A nanobody against a histidine phosphatase family protein

How do you grip a surface where greasy side chains sit among charged ones? On this histidine phosphatase family protein, the site consists of helices that display isoleucines beside arginines and a glutamate, with a loop bearing histidine and tyrosine alongside. A binder has to cover the nonpolar parts while finding partners for the charges, or leaving them in water.

Here is the target: MPSASTRVFMVRHGATVLGAEDRFAGATDVPLSEDGRAQARRLAIRLQKEQLVGVYASPLGRAVETARILSEPHGLTLQTRDGLREISHGRWEQLTRREVEERFPAEAAEWEKDPYTFAPSGGESGLTVTARALPVLIDLVRAHVAETILVVSHKATIRLLLSSLLGFDARRYRDNLDLKPASLSVVDFKNPGAARLTLFNDTSHYDQIPNIPQSQLSKTWNSETEGDKESNH

And here is the starting nanobody: QVQLVESGGGLVQPGGSLRLSCAASGFTFDEALMNWYRQVPGQGLEWVTSIFGTGSALYADSVKGRFTVSRDNPKSTVSLQMNSLKPEDTGVYYCMAEQALPGATEHWGQGTQVTVSS

Predicted starting complex, target first:
């Protein structure tokens, strides 16, 4: 039989209510905001003509709701995969970065050094996330030869997966890659060991493409330069 | 020119029904996501329902089971059947068309008033 690529639409869930407070969410089941649902609906329009055969999501509610919206025009029932869940931050969950630095300064320092091998108490390292998420993705690729699927997951998990698949330094996954809410990335697999990233972190379904703006650039500048903050403006 | 014109609003008693209509022109209707939003007095704009070109629909939890959205692509119309109306459903209902690409565009109607009152 001829070899044909598997196409994976890799989507981060839409914006959440907790994201506006800059708190670690991880394993905490935080719901989508209305903006997050609107982002997902716009992505659903963008993907409505794609010939998806499967929709897979993290079991966390924010990913499930995003996947449900995206699957609607295709008439597909989403399936969950526990390995696609977000990195757990353990005892840092629901704390701000500042609160973590104040309460757990030694852990915060270790995490800044190497988030790939370090885990906060009760949490996961990037290595642990990779070890559980990558086999799930590879099994899906094997199951969908010459087919197109949708995978909905989270910021850390997707960046760790891409780092592993493309040979980026996984110890720097937080520094090398950004990933916006409801962003679309596309990975084509010739076989499970040969991945090509053909689109990364694209939000053109809900962001205006910059040209000669009617509005000031300054109103979006902080969100684009401050890293992990979620901005829809 | 893109035009969206809502009709069918009015005054109705609690438990009653209304059917809203939105006539569209000036764009490729078949591929657009058609939406209903409502402006409730003293509150912001609230998403009510969306319907894809295929006829698949999404509903806000507050209206599931009571409201049904439909579209007639040959006639470029979208309709909202509202049953079991409550006073909380009172507001101005807007039809909105959006396309994701190229350049993610939104087009809004002028709105139609729905009043649920005894």
């Amino acid at each position: 039989m001829p070899s044909a690529s598997t196409r994976v639409f890799m989507v981060r869930h839409g914006a959440t209510v907790l994201g506006a407070e800059d708190r670690f969410a991880g394993a905490t089941d935080v719901p989508l905001s209305e903006d997050g649902r609107a982002q997902a609906r716009r992505l659903a329009i963008r993907l409505q003509k794609e010939q998806l055969v499967g929709v897979y999501a993290s079991p966390l509610g924010r990913a499930v709701e995003t996947a449900r919206i995206l699957s609607e025009p295709h008439g597909l029932t989403l399936q969950t995969r526990d390995g696609l869940r977000e990195i757990s931050h353990g005892r840092w969950e629901q704390l701000t970065r500042r609160e973590v630095e104040e309460r757990f300064p030694a852990e915060a320092a270790e995490w800044e050094k190497d988030p790939y091998t370090f885990a906060p108490s009760g949490g996961e390292s990037g290595l642990t996330v990779t070890a559980r998420a990558l086999p799930v993705l590879i099994d899906l690729v094997r199951a969908h030869v010459a087919e197109t699927i949708l995978v909905v997951s989270h910021k850390a998990t997707i960046r760790l997966l891409l780092s592993s698949l493309l040979g980026f330094d996984a110890r720097r996954y937080r520094d090398n890659l950004d990933l916006k809410p409801a962003s679309l990335s596309v990975v084509d697999f010739k076989n499970p060991g040969a991945a090509r990233l053909t689109l990364f972190n694209d939000t053109s379904h809900y962001d205006q493409i910059p040209n000669i703006p009617q509005s000031q650039l300054s109103k979006t500048w902080n969100s684009e330069t401050e890293g992990d903050k979620e901005s829809n403006h | 020119q893109v035009q969206l014109v809502e009709s069918g609003g009015g005054l109705v008693q609690p438990g009653g029904s209304l059917r809203l209509s939105c006539a569209a022109s000036g764009f490729t209707f078949d591929e657009a996501l058609m939406n209903w939003y409502r402006q409730v007095p003293g509150q912001g704009l609230e998403w009510v329902t969306s319907i894809f070109g295929t006829g698949s629909a999404l509903y806000a939890d507050s209206v599931k089971g009571r409201f049904t959205v439909s579209r007639d692509n040959p006639k470029s119309t979208v309709s909202l059947q509202m049953n079991s109306l409550k006073p909380e459903d009172t507001g101005v209902y807007y039809c909105m068309a959006e396309q994701a690409l190229p350049g993610a565009t939104e087009h809004w109607g002028q709105g139609t008033q729905v009043t649920v009152s005894s």

Residues are numbered sequentially along each chain, rather than by an antibody scheme. Every structure and outcome is computed, not measured, with each effect coming from a comparison of how a prediction model rates the interfaces.

At the start, the binder's CDR1 lies by the target's I45, Q48 and K49, CDR2 reaches across to E72 and P73, and CDR3 meets R42, R46 and the loop around H205. A script picks the mutations, and each variant is built on and compared with the best design so far, which we call the parent.

We begin with L33F in CDR1 and S50P in CDR2. The binder's L33 packs against the target's R41 and I45, while S50 only grazes R41. Predicted binding is much weaker, and the model cannot place the binder with confidence. The phenylalanine may be too bulky, or the proline may distort its strand, but we cannot separate the two.

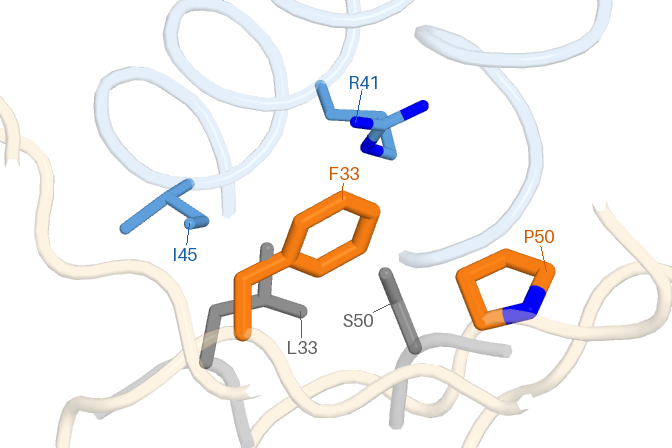
L33F and S50P near the target's R41 and I45, with old side chains in gray, new ones in orange and target residues in blue. Here and below, any dashes link polar atoms that lie close in one sampled model; the discussion ignores those that don't recur across predictions.

Next come L58F in CDR2 and L101M in CDR3. L58 rests on the target's R41, I69 and E72, and L101 on R46 and S204. Predicted binding is about the same, so the parent stays. M101 adds H205 to its contacts, but F58 merely brushes E72. Elsewhere the binder gains contacts with Q48 and K49 and loses packing on R41, R42 and E72, so gains and losses may cancel.

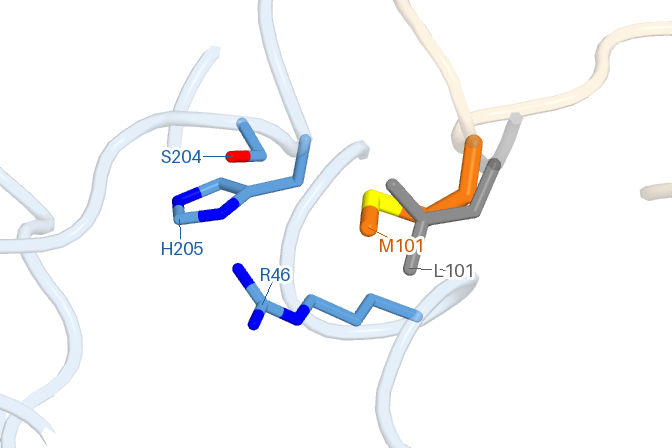
L101M with the target's R46, S204 and H205.

Now take A104P in CDR3, where the alanine makes only glancing contact with the target's R42, S204 and H205. This time predicted binding is stronger, and the variant becomes the parent. The proline packs against H205, Y206 and D207, although the binder's L101 lets go of R46 and S204. Proline's ring offers a compact nonpolar surface and restricts the backbone, so it plausibly both fills this spot and steadies the loop.

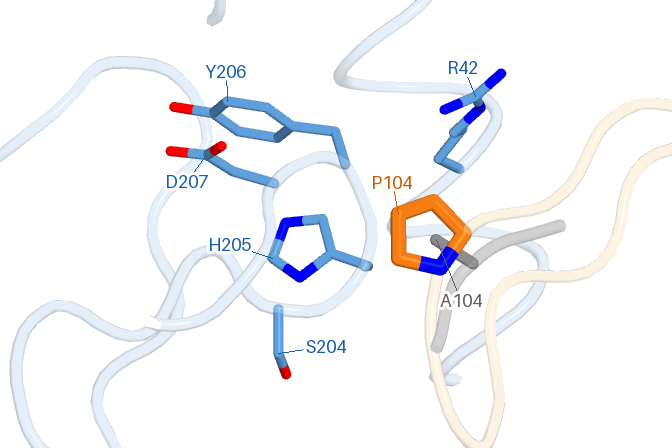
A104P with the target's R42 and S204 through D207.

The following variant combines E31L in CDR1 with P104I. E31 packs on the target's K49, forms a salt bridge with it, and hydrogen bonds to Q48 through its backbone; P104 sits on H205, Y206 and D207. The pair weakens predicted binding. I104 touches the same residues as the proline, while L31 keeps the backbone bond and loses K49. The binder's L101 regains R46, and L33 leaves R41. The missing salt bridge is a reasonable suspect, though a looser CDR3 could also contribute.

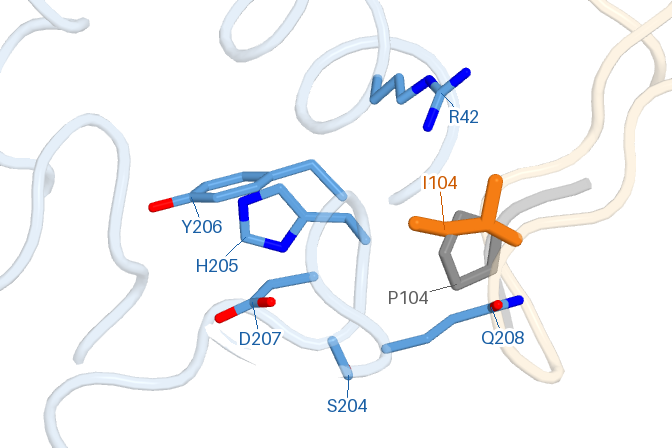
P104I with the target's R42 and S204 through Q208.

What about P104S alone, again replacing the ring that lies on H205, Y206 and D207? Predicted binding comes out weaker. The serine hydrogen bonds to the target's R42 but packs only against Y206. In this parent, the new bond apparently does not repay the lost packing and rigidity.

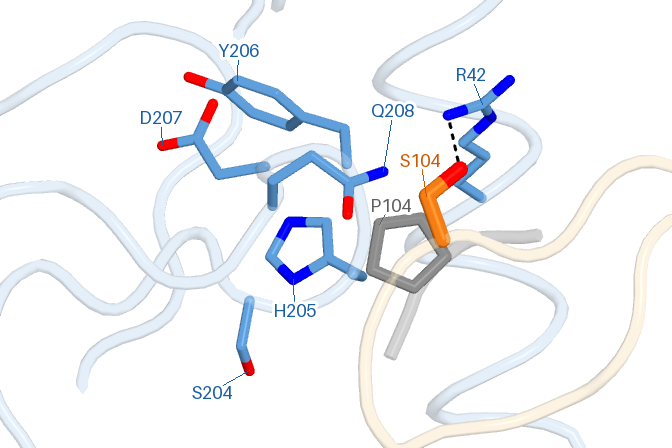
P104S with the target's R42 and S204 through Q208.

Back in CDR1, L33D puts an acid in place of the leucine that covers the target's R41 and I45. The result is far weaker predicted binding, with no reliable docking arrangement. You might expect aspartate to welcome a nearby arginine, but it would also have to shed water next to an isoleucine, and that cost probably dominates.

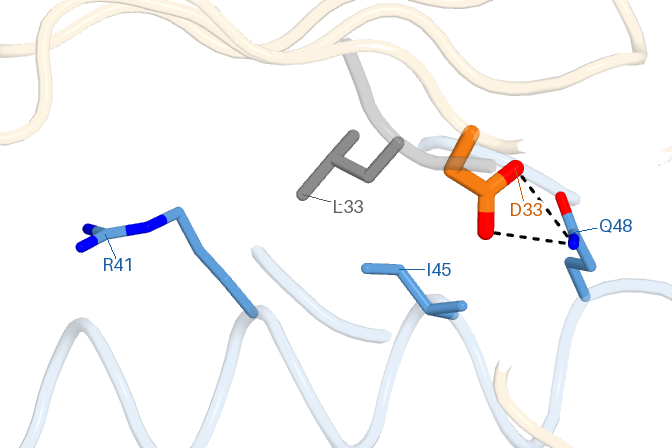
L33D with the target's R41, I45 and Q48.

Then we have S56H and A57R in CDR2, together with P104R. S56 packs on the target's E72 and hydrogen bonds to its backbone, A57 skims E72, and P104 lies on the H205 loop. Predicted binding falls sharply, and the model finds no convincing placement. An arginine at 104 could crowd that loop or be repelled by R42, but the CDR2 mutations may be just as responsible.

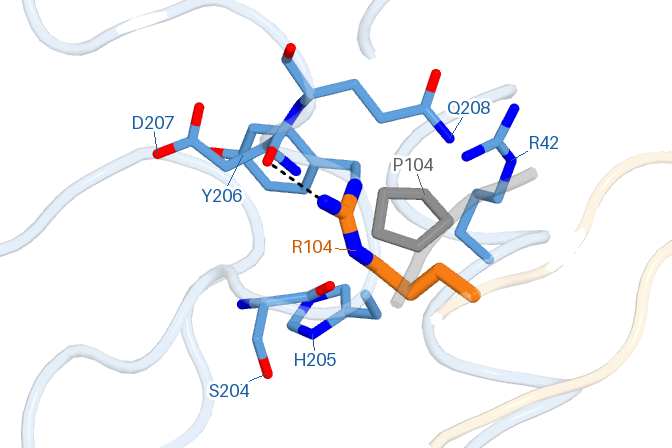
P104R with the target's R42 and S204 through Q208.

Another variant joins P104R to S50R and G103Y. Besides the proline on the H205 loop, it replaces residues that lightly touch the target, S50 at R41 and G103 at S204. Here too predicted binding is much weaker, and the binder's position is uncertain. Large side chains replace small ones, with new positive charges near the target's arginines, so crowding and repulsion are both plausible.

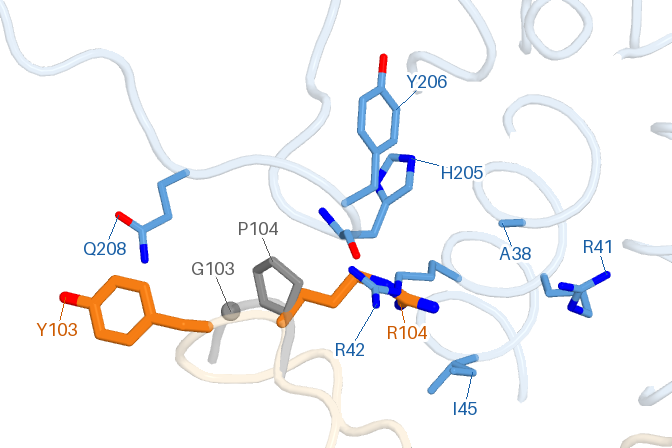
P104R and G103Y, with the variant laid onto the parent's pose, near the target's R41, R42, I45, H205 and Y206.

Consider now T54K in CDR2 with G103R in CDR3. T54 just reaches the target's P73, and G103 just reaches S204. Predicted binding strengthens, and both mutations are carried forward. Neither new side chain holds a lasting contact with the target, though the binder's L101 packs on R46 again. The contacts do not really explain the gain, which might come from a change in loop shape.

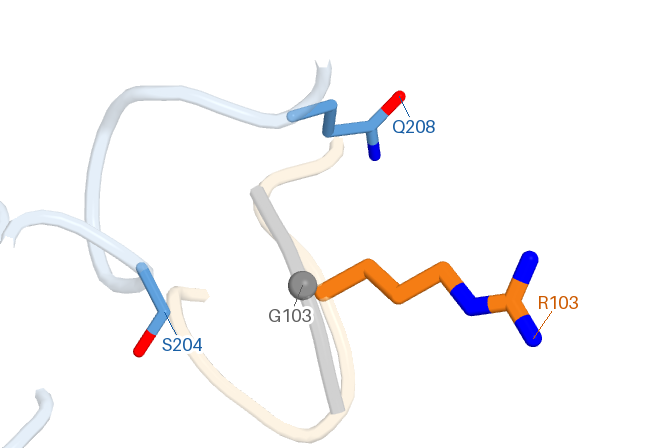
G103R with the target's S204 and Q208.

On this parent, P104A restores the original alanine in place of the proline on H205, Y206 and D207. Predicted binding is weaker. The alanine only brushes S204, H205 and D207. The comparison between these residues has now run in both directions with the same answer, which supports the idea that the ring fits this loop better than a methyl group does.

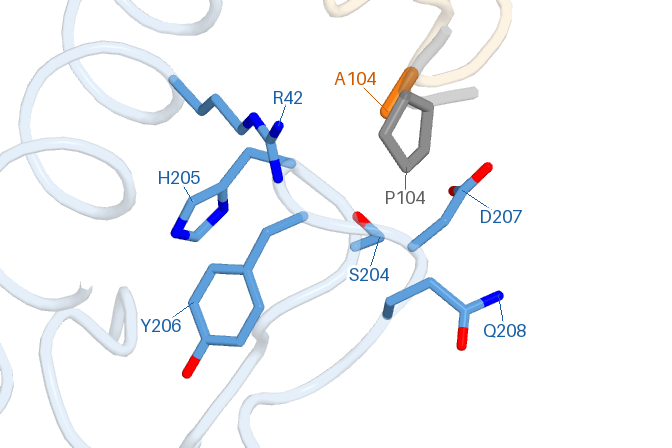
P104A with the target's R42 and S204 through Q208.

We turn to L33G and N35D in CDR1, along with S50T. L33 packs on the target's R41 and I45, while N35 and S50 each graze R41. Together they give stronger predicted binding, and this becomes the parent. G33 hardly reaches I45, D35 has no steady contact, and T50 still grazes R41. The gains are elsewhere: the binder's F52 packs on I45, G53 makes a backbone hydrogen bond to Q48, and E106 packs on R42, although A100 leaves I45. Removing the leucine may let the neighbors settle against the helix, but this variant alone cannot assign the credit.

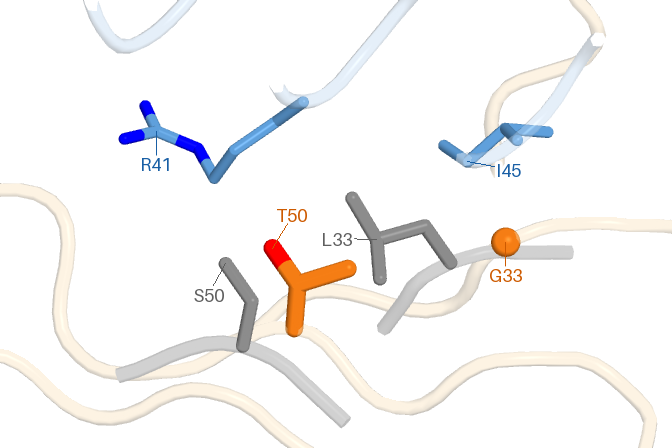
L33G and S50T with the target's R41 and I45.

Next, L101G and P104G strip side chains from CDR3. In the current parent, L101 packs on the target's R46, and P104 on H205 and Y206. Predicted binding is essentially unchanged, and we keep the parent. G101 and G104 make only faint contact, with R46 and S204 respectively, and the binder's A100 loses H205. The contacts do not account for this tolerance; perhaps the rest of the interface now bears more of the load.

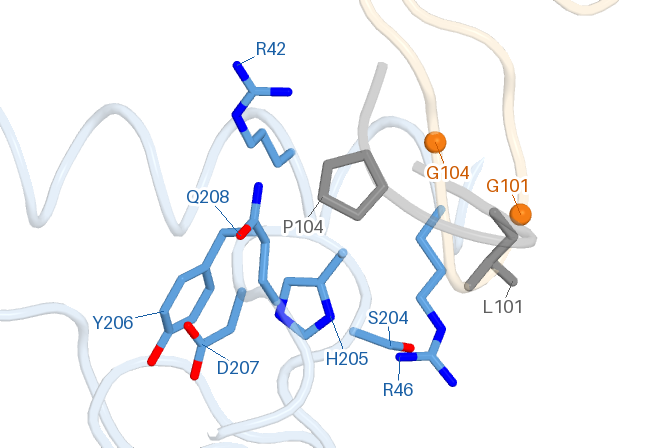
P104G and L101G with the target's R42, R46 and S204 through Q208.

G33L puts the leucine back where glycine scarcely meets the target's I45, leaving D35 and T50 in place. Predicted binding becomes much weaker. L33 does pack on I45, and the binder's E31, T50 and A100 gain packing too, but F52 loses I45 and G53 loses its bond to Q48. So the glycine itself matters, at least alongside D35 and T50, probably because it leaves room for CDR2 to approach the helix.

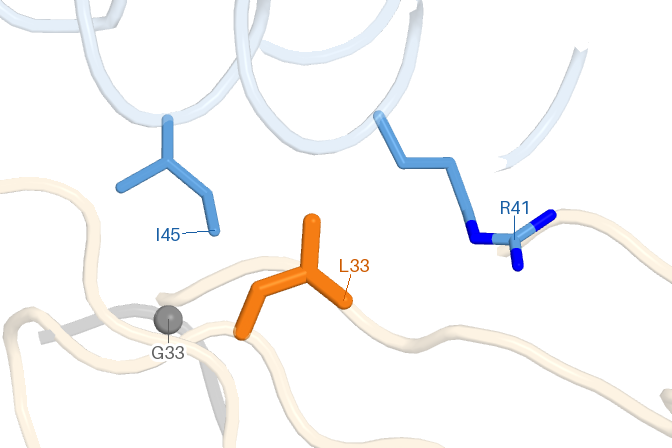
G33L with the target's R41 and I45.

G33L also appears with P104G and E106D. G33 lies near the target's I45, P104 packs on H205 and Y206, and E106, in CDR3, both packs against R42 and forms a salt bridge with it. Again predicted binding is far weaker, now without a trustworthy pose. The shorter acid might struggle to reach R42, but G33L alone already causes a large loss, so we learn little about E106D.

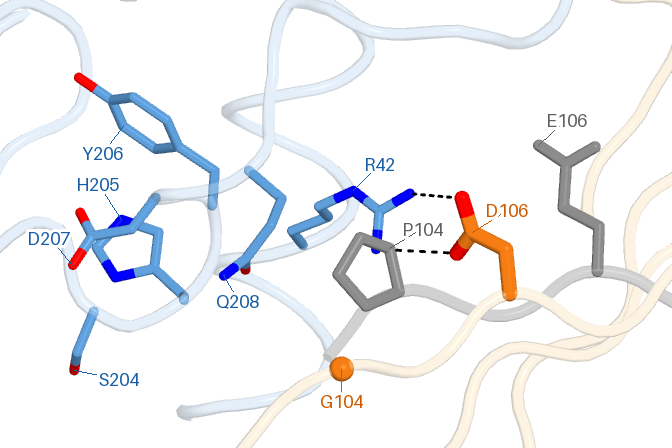
P104G and E106D with the target's R42 and S204 through Q208.

Now pair S56K with P104S, replacing the serine that packs on the target's E72 and bonds to its backbone, and the proline on H205 and Y206. There is no appreciable change in predicted binding, and the parent is retained. K56 gives up the hydrogen bond but packs on E72 and P73. S104 packs on H205 and Y206 and hydrogen bonds to R42 and to the backbone of S204 and H205. This richer network may be why serine is tolerated here, though K56 could be compensating.

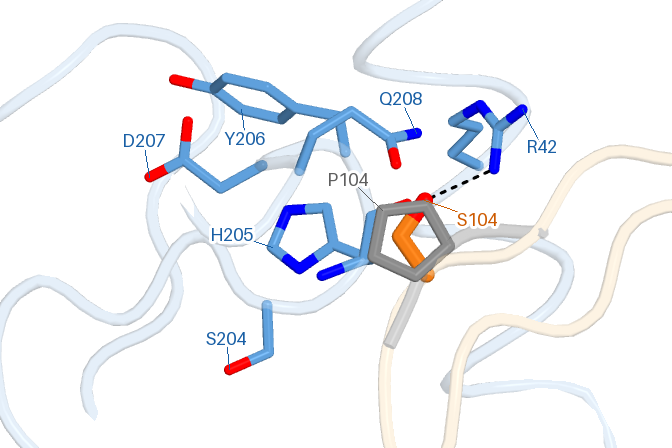
P104S with the target's R42 and S204 through Q208.

Then come E31W, F52V and L58M. E31 holds the salt bridge to the target's K49 and the backbone bond to Q48, F52 spans A44, I45, E72 and P73, and L58 lies on R41, I69 and E72. The combination makes predicted binding much weaker. M58 keeps the leucine's contacts, and W31 keeps the backbone bond and packs on Q48 and K49, but the salt bridge is gone and V52 reaches only P73. Losing the ring between the helices and losing the charge pair are the likeliest causes, in unknown proportion.

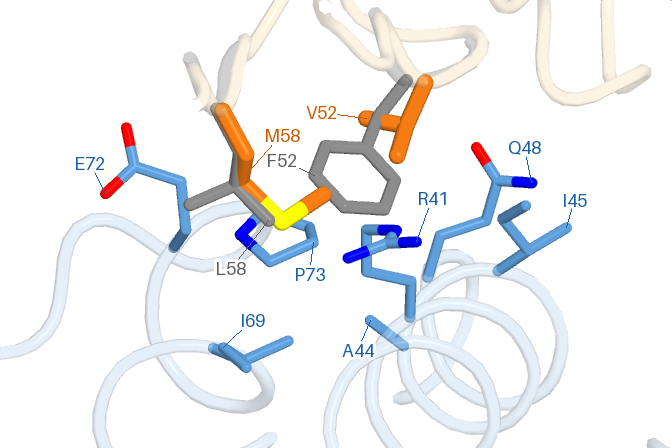
F52V and L58M with the target's R41, A44, I45, Q48, I69, E72 and P73.

The best design overall carries L33G, N35D, S50T, T54K, G103R and A104P. Its predicted binding is much stronger than that of the starting nanobody, and the model is confident in its interface.

Its sequence is: QVQLVESGGGLVQPGGSLRLSCAASGFTFDEAGMDWYRQVPGQGLEWVTTIFGKGSALYADSVKGRFTVSRDNPKSTVSLQMNSLKPEDTGVYYCMAEQALPRPTEHWGQGTQVTVSS

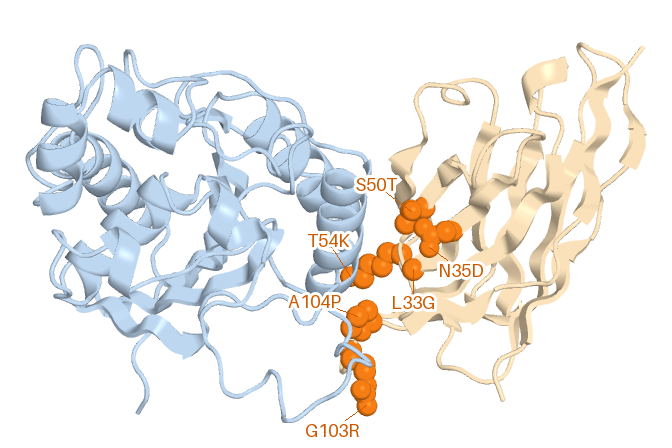
The whole final complex, with the target in pale blue, the binder in pale orange and side chains that differ from the start as orange spheres.

So what does this target want? The predictions favor a nonpolar center, with an aromatic ring at binder position 52 across the target's A44, I45, E72 and P73, an aliphatic side chain at 58 on R41 and I69, and the framework's W47 against R41. Around it they favor acids facing the target's bases, E31 at K49 and E98 and E106 at R42, plus hydrogen bonds from the backbones of E31 and G53 to Q48 and from S56 to E72. These features rest on modelled contacts and combined mutations, rather than on individual tests.

The most direct evidence concerns binder positions 33 and 104. At 33 the predictions favor glycine, in the company of D35 and T50. At 104 they favor proline against the target's H205 and Y206, although glycine and serine are tolerated in later combinations. They argue against bulk or an acid at 33 and, less certainly, against arginine at 50 or 104, shrinking F52, or giving up the acid at 31. Near I45, leaving room for the right neighbor appears to count for more than adding contacts.